User: What chemical problem does this site on transcription elongation factor GreAB from Rhodocyclales pose? Here are the sequences.

Target: MLPQITLTTFDYERLHALLDSPAARGVAVADVLAEELDRAELLEPSELPADVVSMNSRLRFVFDPEPEVYEYTLSWPRDAGLDDGPRLSVFTPIGAALLGLRVGDTIDWTVPSGKSVRLRVTELLWQPESNGEDLGR

Starting minibinder: SEEEEKEELREALRELIEKMREEYGSEVLEVFFEFILEEIEGFTIEQYKKAIEYYEEKIEELEENGESLQQVLGAIHNQPVFVQ

Predicted complex (target, then binder):
Amino acid sequence: MLPQITLTTFDYERLHALLDSPAARGVAVADVLAEELDRAELLEPSELPADVVSMNSRLRFVFDPEPEVYEYTLSWPRDAGLDDGPRLSVFTPIGAALLGLRVGDTIDWTVPSGKSVRLRVTELLWQPESNGEDLGR
Amino acid sequence: SEEEEKEELREALRELIEKMREEYGSEVLEVFFEFILEEIEGFTIEQYKKAIEYYEEKIEELEENGESLQQVLGAIHNQPVFVQ
Repeated sequence: MLPQITLTTFDYERLHALLDSPAARGVAVADVLAEELDRAELLEPSELPADVVSMNSRLRFVFDPEPEVYEYTLSWPRDAGLDDGPRLSVFTPIGAALLGLRVGDTIDWTVPSGKSVRLRVTELLWQPESNGEDLGR
Repeated sequence: SEEEEKEELREALRELIEKMREEYGSEVLEVFFEFILEEIEGFTIEQYKKAIEYYEEKIEELEENGESLQQVLGAIHNQPVFVQ
């Protein structure tokens, strides 16, 4: 059973609009995202816990048990090419997996060969909702 | 034919991705190489052409600048099909 993720009502509506748009055509993770949205806990932006990965959050994660740290901003697809630091589109396997997790959460990614990795969110460096920028404006 | 062109492009893209897998692979990255190798099987001709151009450029960048796991991961994931 996949864990429930947490989203703001703002991100939920924009993600649904994105999934209904032509940009979602041919995107492998689009169906997975749609399913996650259907099960998400929805909160007002002001109610979002400070440790939830939201759209445009900057975060760190590892692939357990490896110690190497990866750092990305979770981005809308059209913004993934911006040059203000490394970004991952929500339309990627890792981006889709990170959305709505909390610091300390893990998620397993398994391919048909039986190989798997465990992704763990270790730190949320910046969250729009906690900083009062971008979303309120 | 279109089917012949599509198969030629598929094989060319597969070879580029396999080259990255051989040169830069790790236990962690193996899962993502397997994922992308499955995903490309269903690409259109246009998607194949765009992906080939992308990976050729990224392989050159990795060869010139050295590689880190984060750089290789970004190269695998930010290909045009996933960021448009």

Reply: A binder has to cover nonpolar side chains, including the target's F63, Y70, P93, I94 and V117, while accommodating nearby polar and charged groups such as E68, S113 and K115. The starting design does this mainly with helices 2 and 4 and its C-terminal loop. All structures here are modelled, so every effect on binding is a prediction and not a measurement.

User: What does F82Y do in the binder's C-terminal loop?

Reply: The modelled interface improves, and this becomes the incumbent. F82 makes a backbone hydrogen bond to the target's S89 and rests on T92. Tyrosine keeps both and also touches F91 and P93. Its hydroxyl has no evident partner, so broader packing is the likelier explanation, although contacts elsewhere change too.

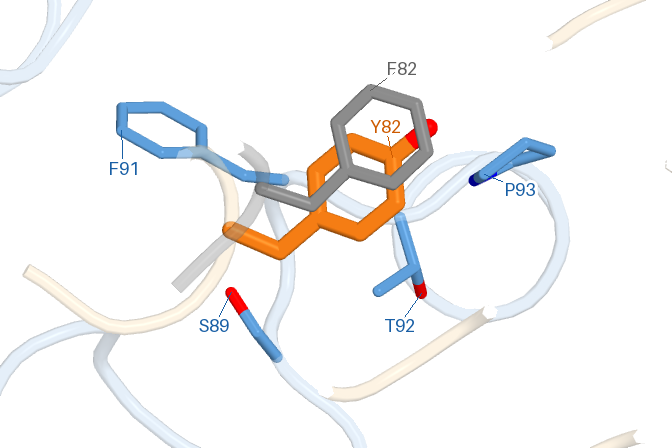
F82Y beside target S89, F91, T92 and P93, with the old side chain gray, the new one orange and the target's residues blue. Dashes in these pictures mark polar contacts in a single prediction; the description keeps to bonds found in a majority of the models.

User: And Y82E at the same position?

Reply: It is a much poorer predicted binder, so Y82 stays. The variant cannot be placed reliably on the target, leaving no new contacts to interpret. Presumably a charged carboxylate is a poor substitute for a ring lying against the target's F91, T92 and P93.

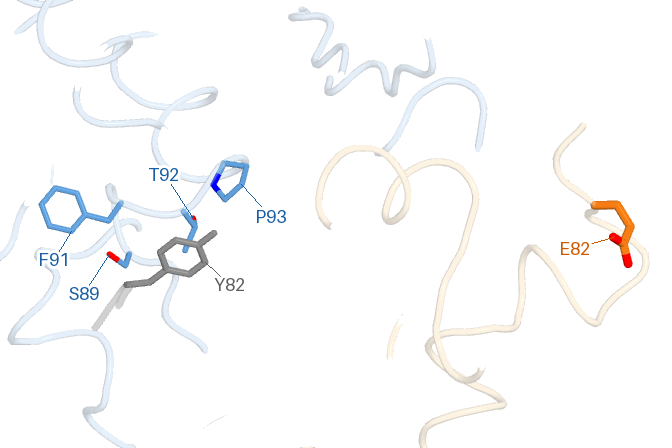
Y82E overlaid on the earlier pose, near target S89, F91, T92 and P93.

User: What about G74D in helix 4 together with Y82F?

Reply: The modelled interaction gets weaker, and neither mutation is kept. D74 meets the target's Y72, which glycine only grazes, while F82 gives up the target's F91 and P93. That loss fits the first round, but the aspartate's share cannot be separated out.

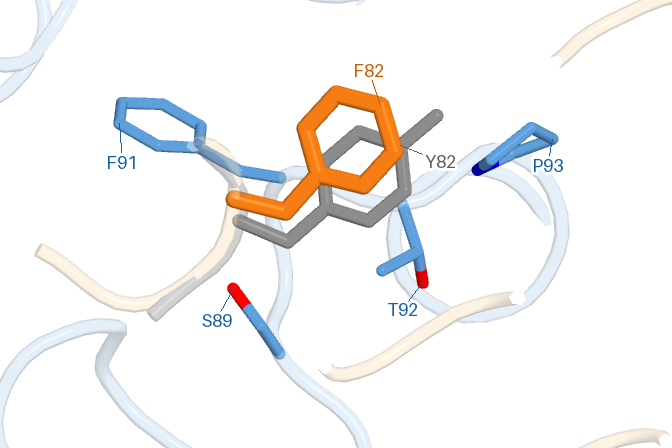
Y82F with target S89, F91, T92 and P93.

User: How does E34Y fare in helix 2?

Reply: The modelled interface deteriorates sharply, and the mutation is dropped. In the incumbent, E34 lies against the target's V111, hydrogen-bonds to S113 and forms a salt bridge with K115. The tyrosine variant has no dependable pose. A bulky, neutral ring probably cannot reproduce that polar arrangement.

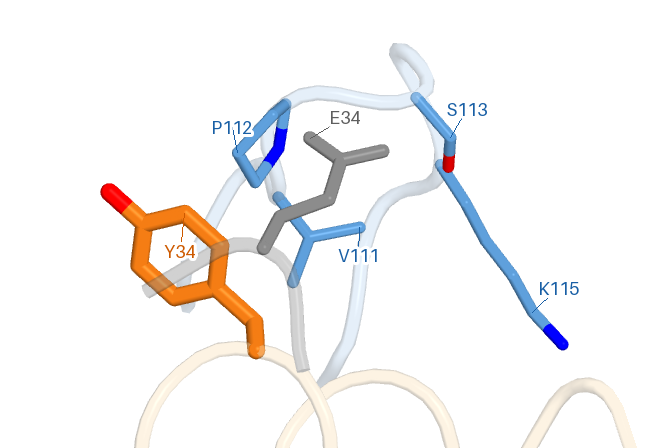
E34Y near target V111, P112, S113 and K115.

User: What happens with V81Y, in the C-terminal loop?

Reply: This makes a poorer predicted binder, so valine remains. V81 only brushes the target, whereas tyrosine packs against the target's G26 and V27 and hydrogen-bonds to their backbone. Meanwhile, binder F35 loses target V29, and binder Q47 loses its hydrogen bond to target R25. The ring may win its contacts at the expense of existing ones.

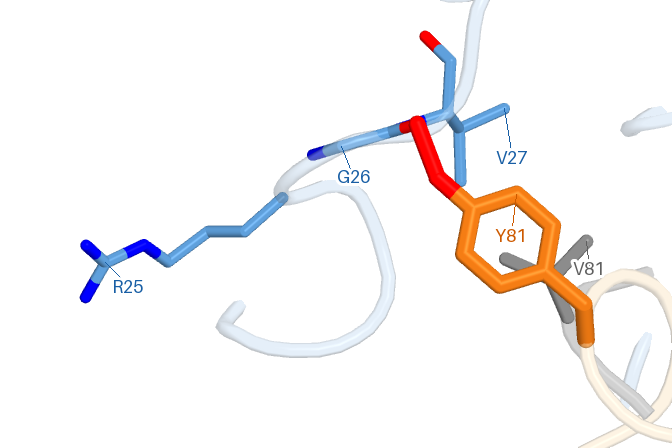
V81Y beside target R25, G26 and V27.

User: And F43Q, in the loop after helix 2?

Reply: The modelled interaction gets far weaker, and F43 is retained. Phenylalanine rests on the target's G26, while glutamine finds no lasting contact. Glycine leaves its backbone accessible to a flat ring, which may explain the preference, though one lost contact hardly accounts for so large an effect.

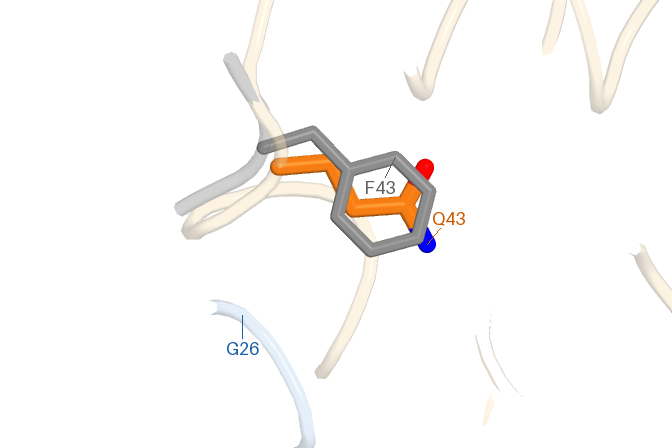
F43Q beside target G26.

User: What does Q70S do in helix 4?

Reply: It gives a better predicted binder and becomes the incumbent. The binder's glutamine packs against the target's Y70, while serine only skims that ring and the target's E68. No gained contact explains the result. A small polar side chain may simply be easier to accommodate here.

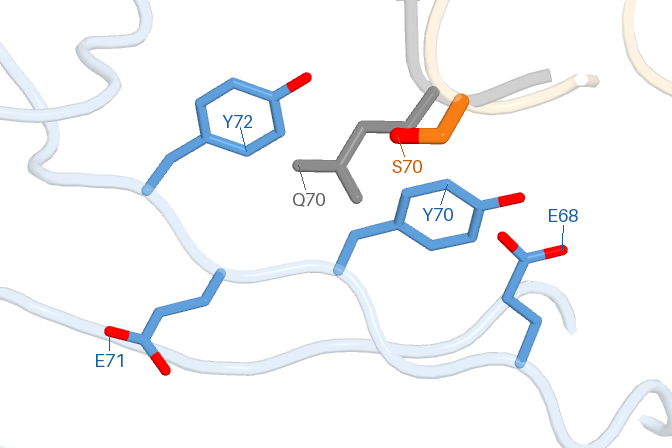
Q70S among target E68, Y70, E71 and Y72.

User: How about E39D in helix 2?

Reply: The modelled interface deteriorates greatly, so E39 stays. Both acids hydrogen-bond to the backbone of the target's A28, but only glutamate also packs against that residue. Binder V28 loses target V117 as well. With the charge unchanged, the extra methylene seems to matter, perhaps by allowing the bond without pulling the helix out of place.

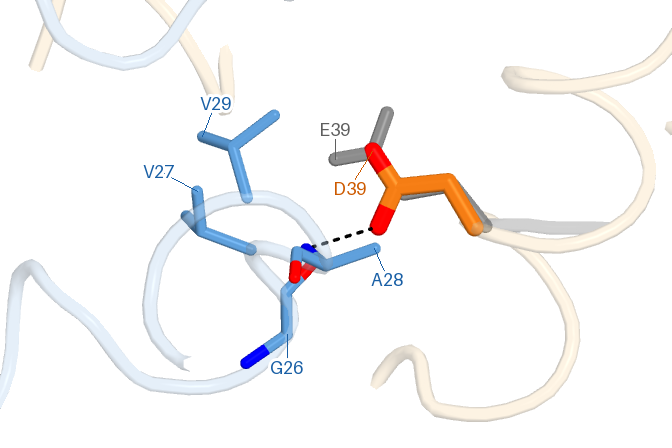
E39D beside target G26, V27, A28 and V29.

User: What does E34Y do now that the binder carries S70?

Reply: Again it is a far poorer predicted binder and is discarded. In this incumbent, E34 touches the target's V111 and hydrogen-bonds to both the side chain and backbone of S113, without the K115 salt bridge. Tyrosine again leaves the placement uncertain, which suggests that glutamate's value goes beyond pairing with lysine.

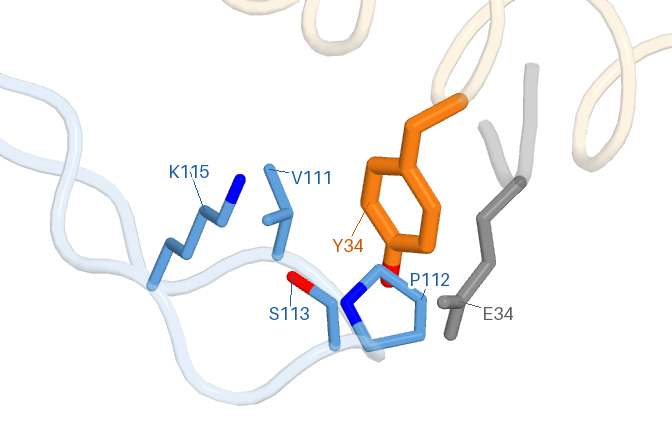
E34Y in the S70 design, near target V111, P112, S113 and K115.

User: And S70V, back in helix 4?

Reply: The modelled interaction becomes much weaker, so serine is kept. Valine packs against the target's F63, Y70 and Y72, far more than serine does, but the binder shifts. Its F32 leaves target F63 and V117, and its E34 loses the bond to the S113 backbone. The branched, nonpolar side chain appears to favor a placement that suits helix 2 less well.

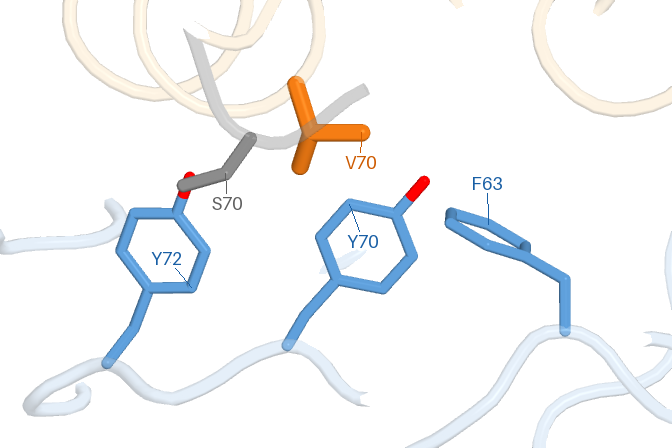
S70V with target F63, Y70 and Y72, the old binder overlaid on the new pose.

User: What about E34D, which keeps the charge?

Reply: The modelled interface deteriorates severely, and glutamate stays. Aspartate holds no consistent contact, giving up the target's V111 and S113. Along the same helix, binder E30, F32 and F35 each lose a contact too. The shorter side chain probably cannot reach the S113 loop, so charge alone seems insufficient.

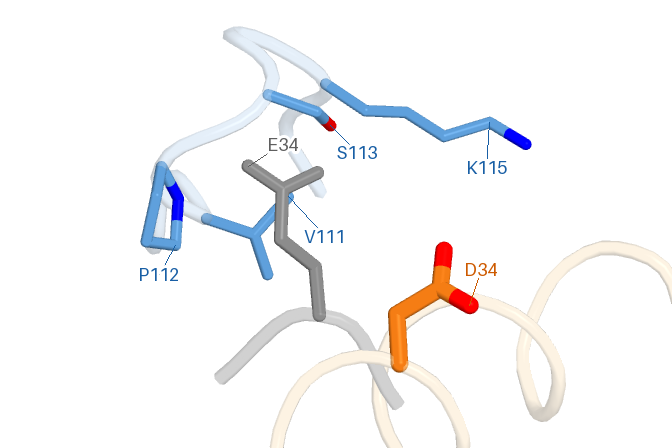
E34D near target V111, P112, S113 and K115.

User: How does E34Q fare together with Q84R at the C terminus?

Reply: The pair makes a much poorer predicted binder, and neither is adopted. No trustworthy pose emerges. Glutamine keeps glutamate's length but lacks its charge and may bond less well to the target's S113. However, R84 adds positive charge where Q84 lightly touches the target's R78, so either mutation could be responsible.

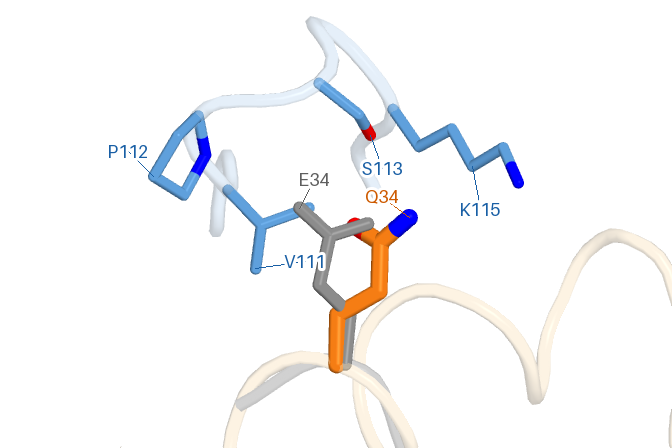
E34Q overlaid on the earlier pose, near target V111, P112, S113 and K115.

User: What about V28I in helix 2 with H77S in helix 4?

Reply: The modelled interaction gets stronger, and both enter the incumbent. Isoleucine meets the same target residues as valine, F63 and V117, with an extra carbon to fill the space. Histidine packs against the target's L88, T92 and I94, while serine just grazes the first two. Binder V31 also gains target V111. This round alone cannot divide the credit.

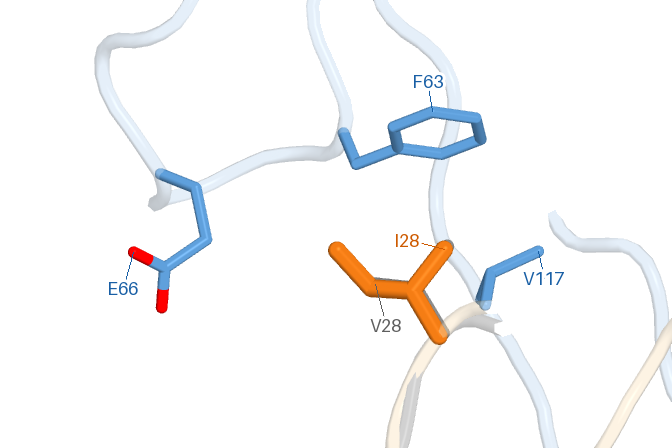
V28I with target F63, E66 and V117.

User: What does I28V do, with S77 left in place?

Reply: The modelled interface deteriorates, so I28 stays. Valine still touches the target's F63 but no longer V117. This isolates a benefit from isoleucine, probably because it spans the two nonpolar residues better. Whether S77 helps by itself remains open.

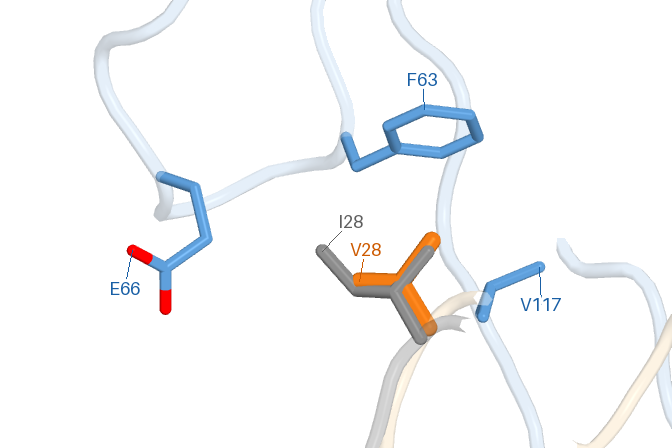
I28V with target F63, E66 and V117.

User: And L69N with G74L, both in helix 4?

Reply: The result is a poorer predicted binder, and the incumbent stands. Like L69, asparagine touches the target's Y70, and it adds packing and a hydrogen bond with E68. L74 reaches the target's Y72, P86 and L88. Yet binder E30 and V31 lose packing on target K115 and S116, so gains on helix 4 may come at a cost to helix 2.

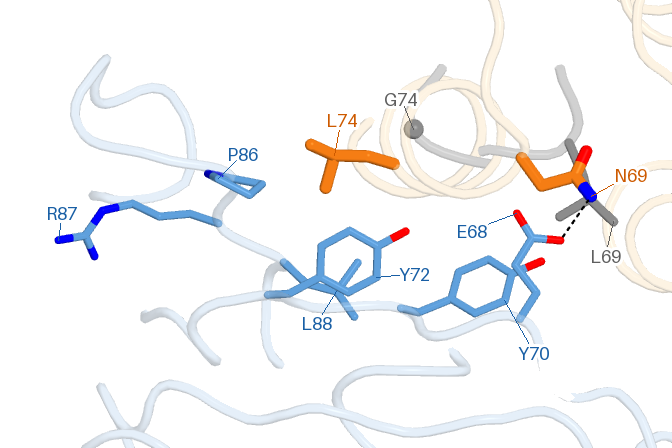
G74L and L69N among target E68, Y70, Y72, P86, R87 and L88.

User: What does G74L do alone?

Reply: The modelled interaction gets far weaker, and glycine is retained. Leucine again contacts the target's Y72, P86 and L88, while binder F32 loses target P93. Bulk here may hinder close seating of the binder, though the contacts do not fully explain the size of the drop. The milder result of the previous round suggests that N69 partly compensates for L74.

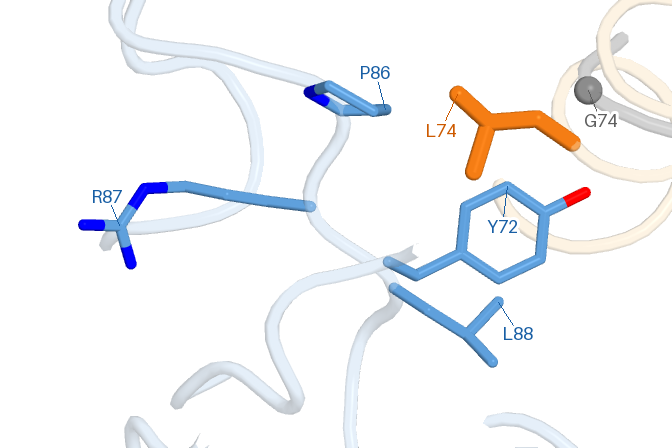
G74L beside target Y72, P86, R87 and L88.

User: Which design is best overall, and what does this target want?

Reply: The best carries V28I, Q70S, H77S and F82Y. It is a far better predicted binder than the start, and its interface is modelled with confidence.

Final sequence: SEEEEKEELREALRELIEKMREEYGSEILEVFFEFILEEIEGFTIEQYKKAIEYYEEKIEELEENGESLSQVLGAISNQPVYVQ

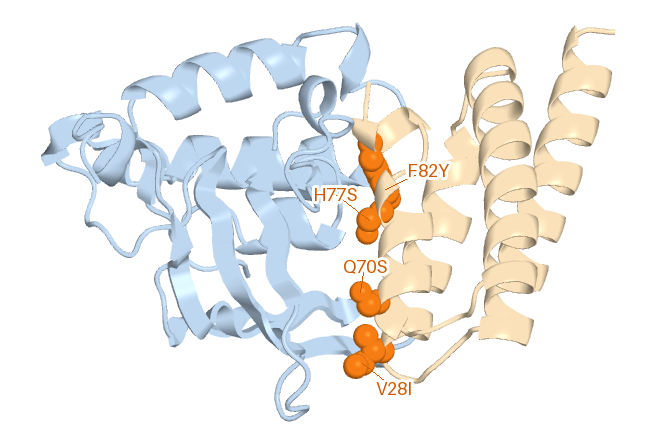
The final complex, with the target pale blue, the binder pale orange and side chains that differ from the start as orange spheres.

The predictions favor a nonpolar face on helix 2. Binder I28, V31, F32 and F35 cover the target's F63, P93, I94, W109, V111 and V117, with L69 and L73 of helix 4 adding contact around target Y70. Of these binder positions, only 28 and 69 are varied, and 28 prefers isoleucine to valine.

At the polar edges, the predictions favor full-length glutamates, with binder E34 reaching target S113 and E39 reaching target A28. They also favor aromatic rings in the binder's loops: F43 against target G26, and Y82 across target F91, T92 and P93.

Helix 4 does best with small residues, namely serine at 70 and glycine at 74, while serine at 77 is at least tolerated. The changes to avoid are shortening either glutamate, putting tyrosine at 34, and swapping those rings for polar side chains. Added bulk at binder positions 70, 74 and 81 is also disfavored: it makes new local contacts, yet gives a weaker predicted interaction overall.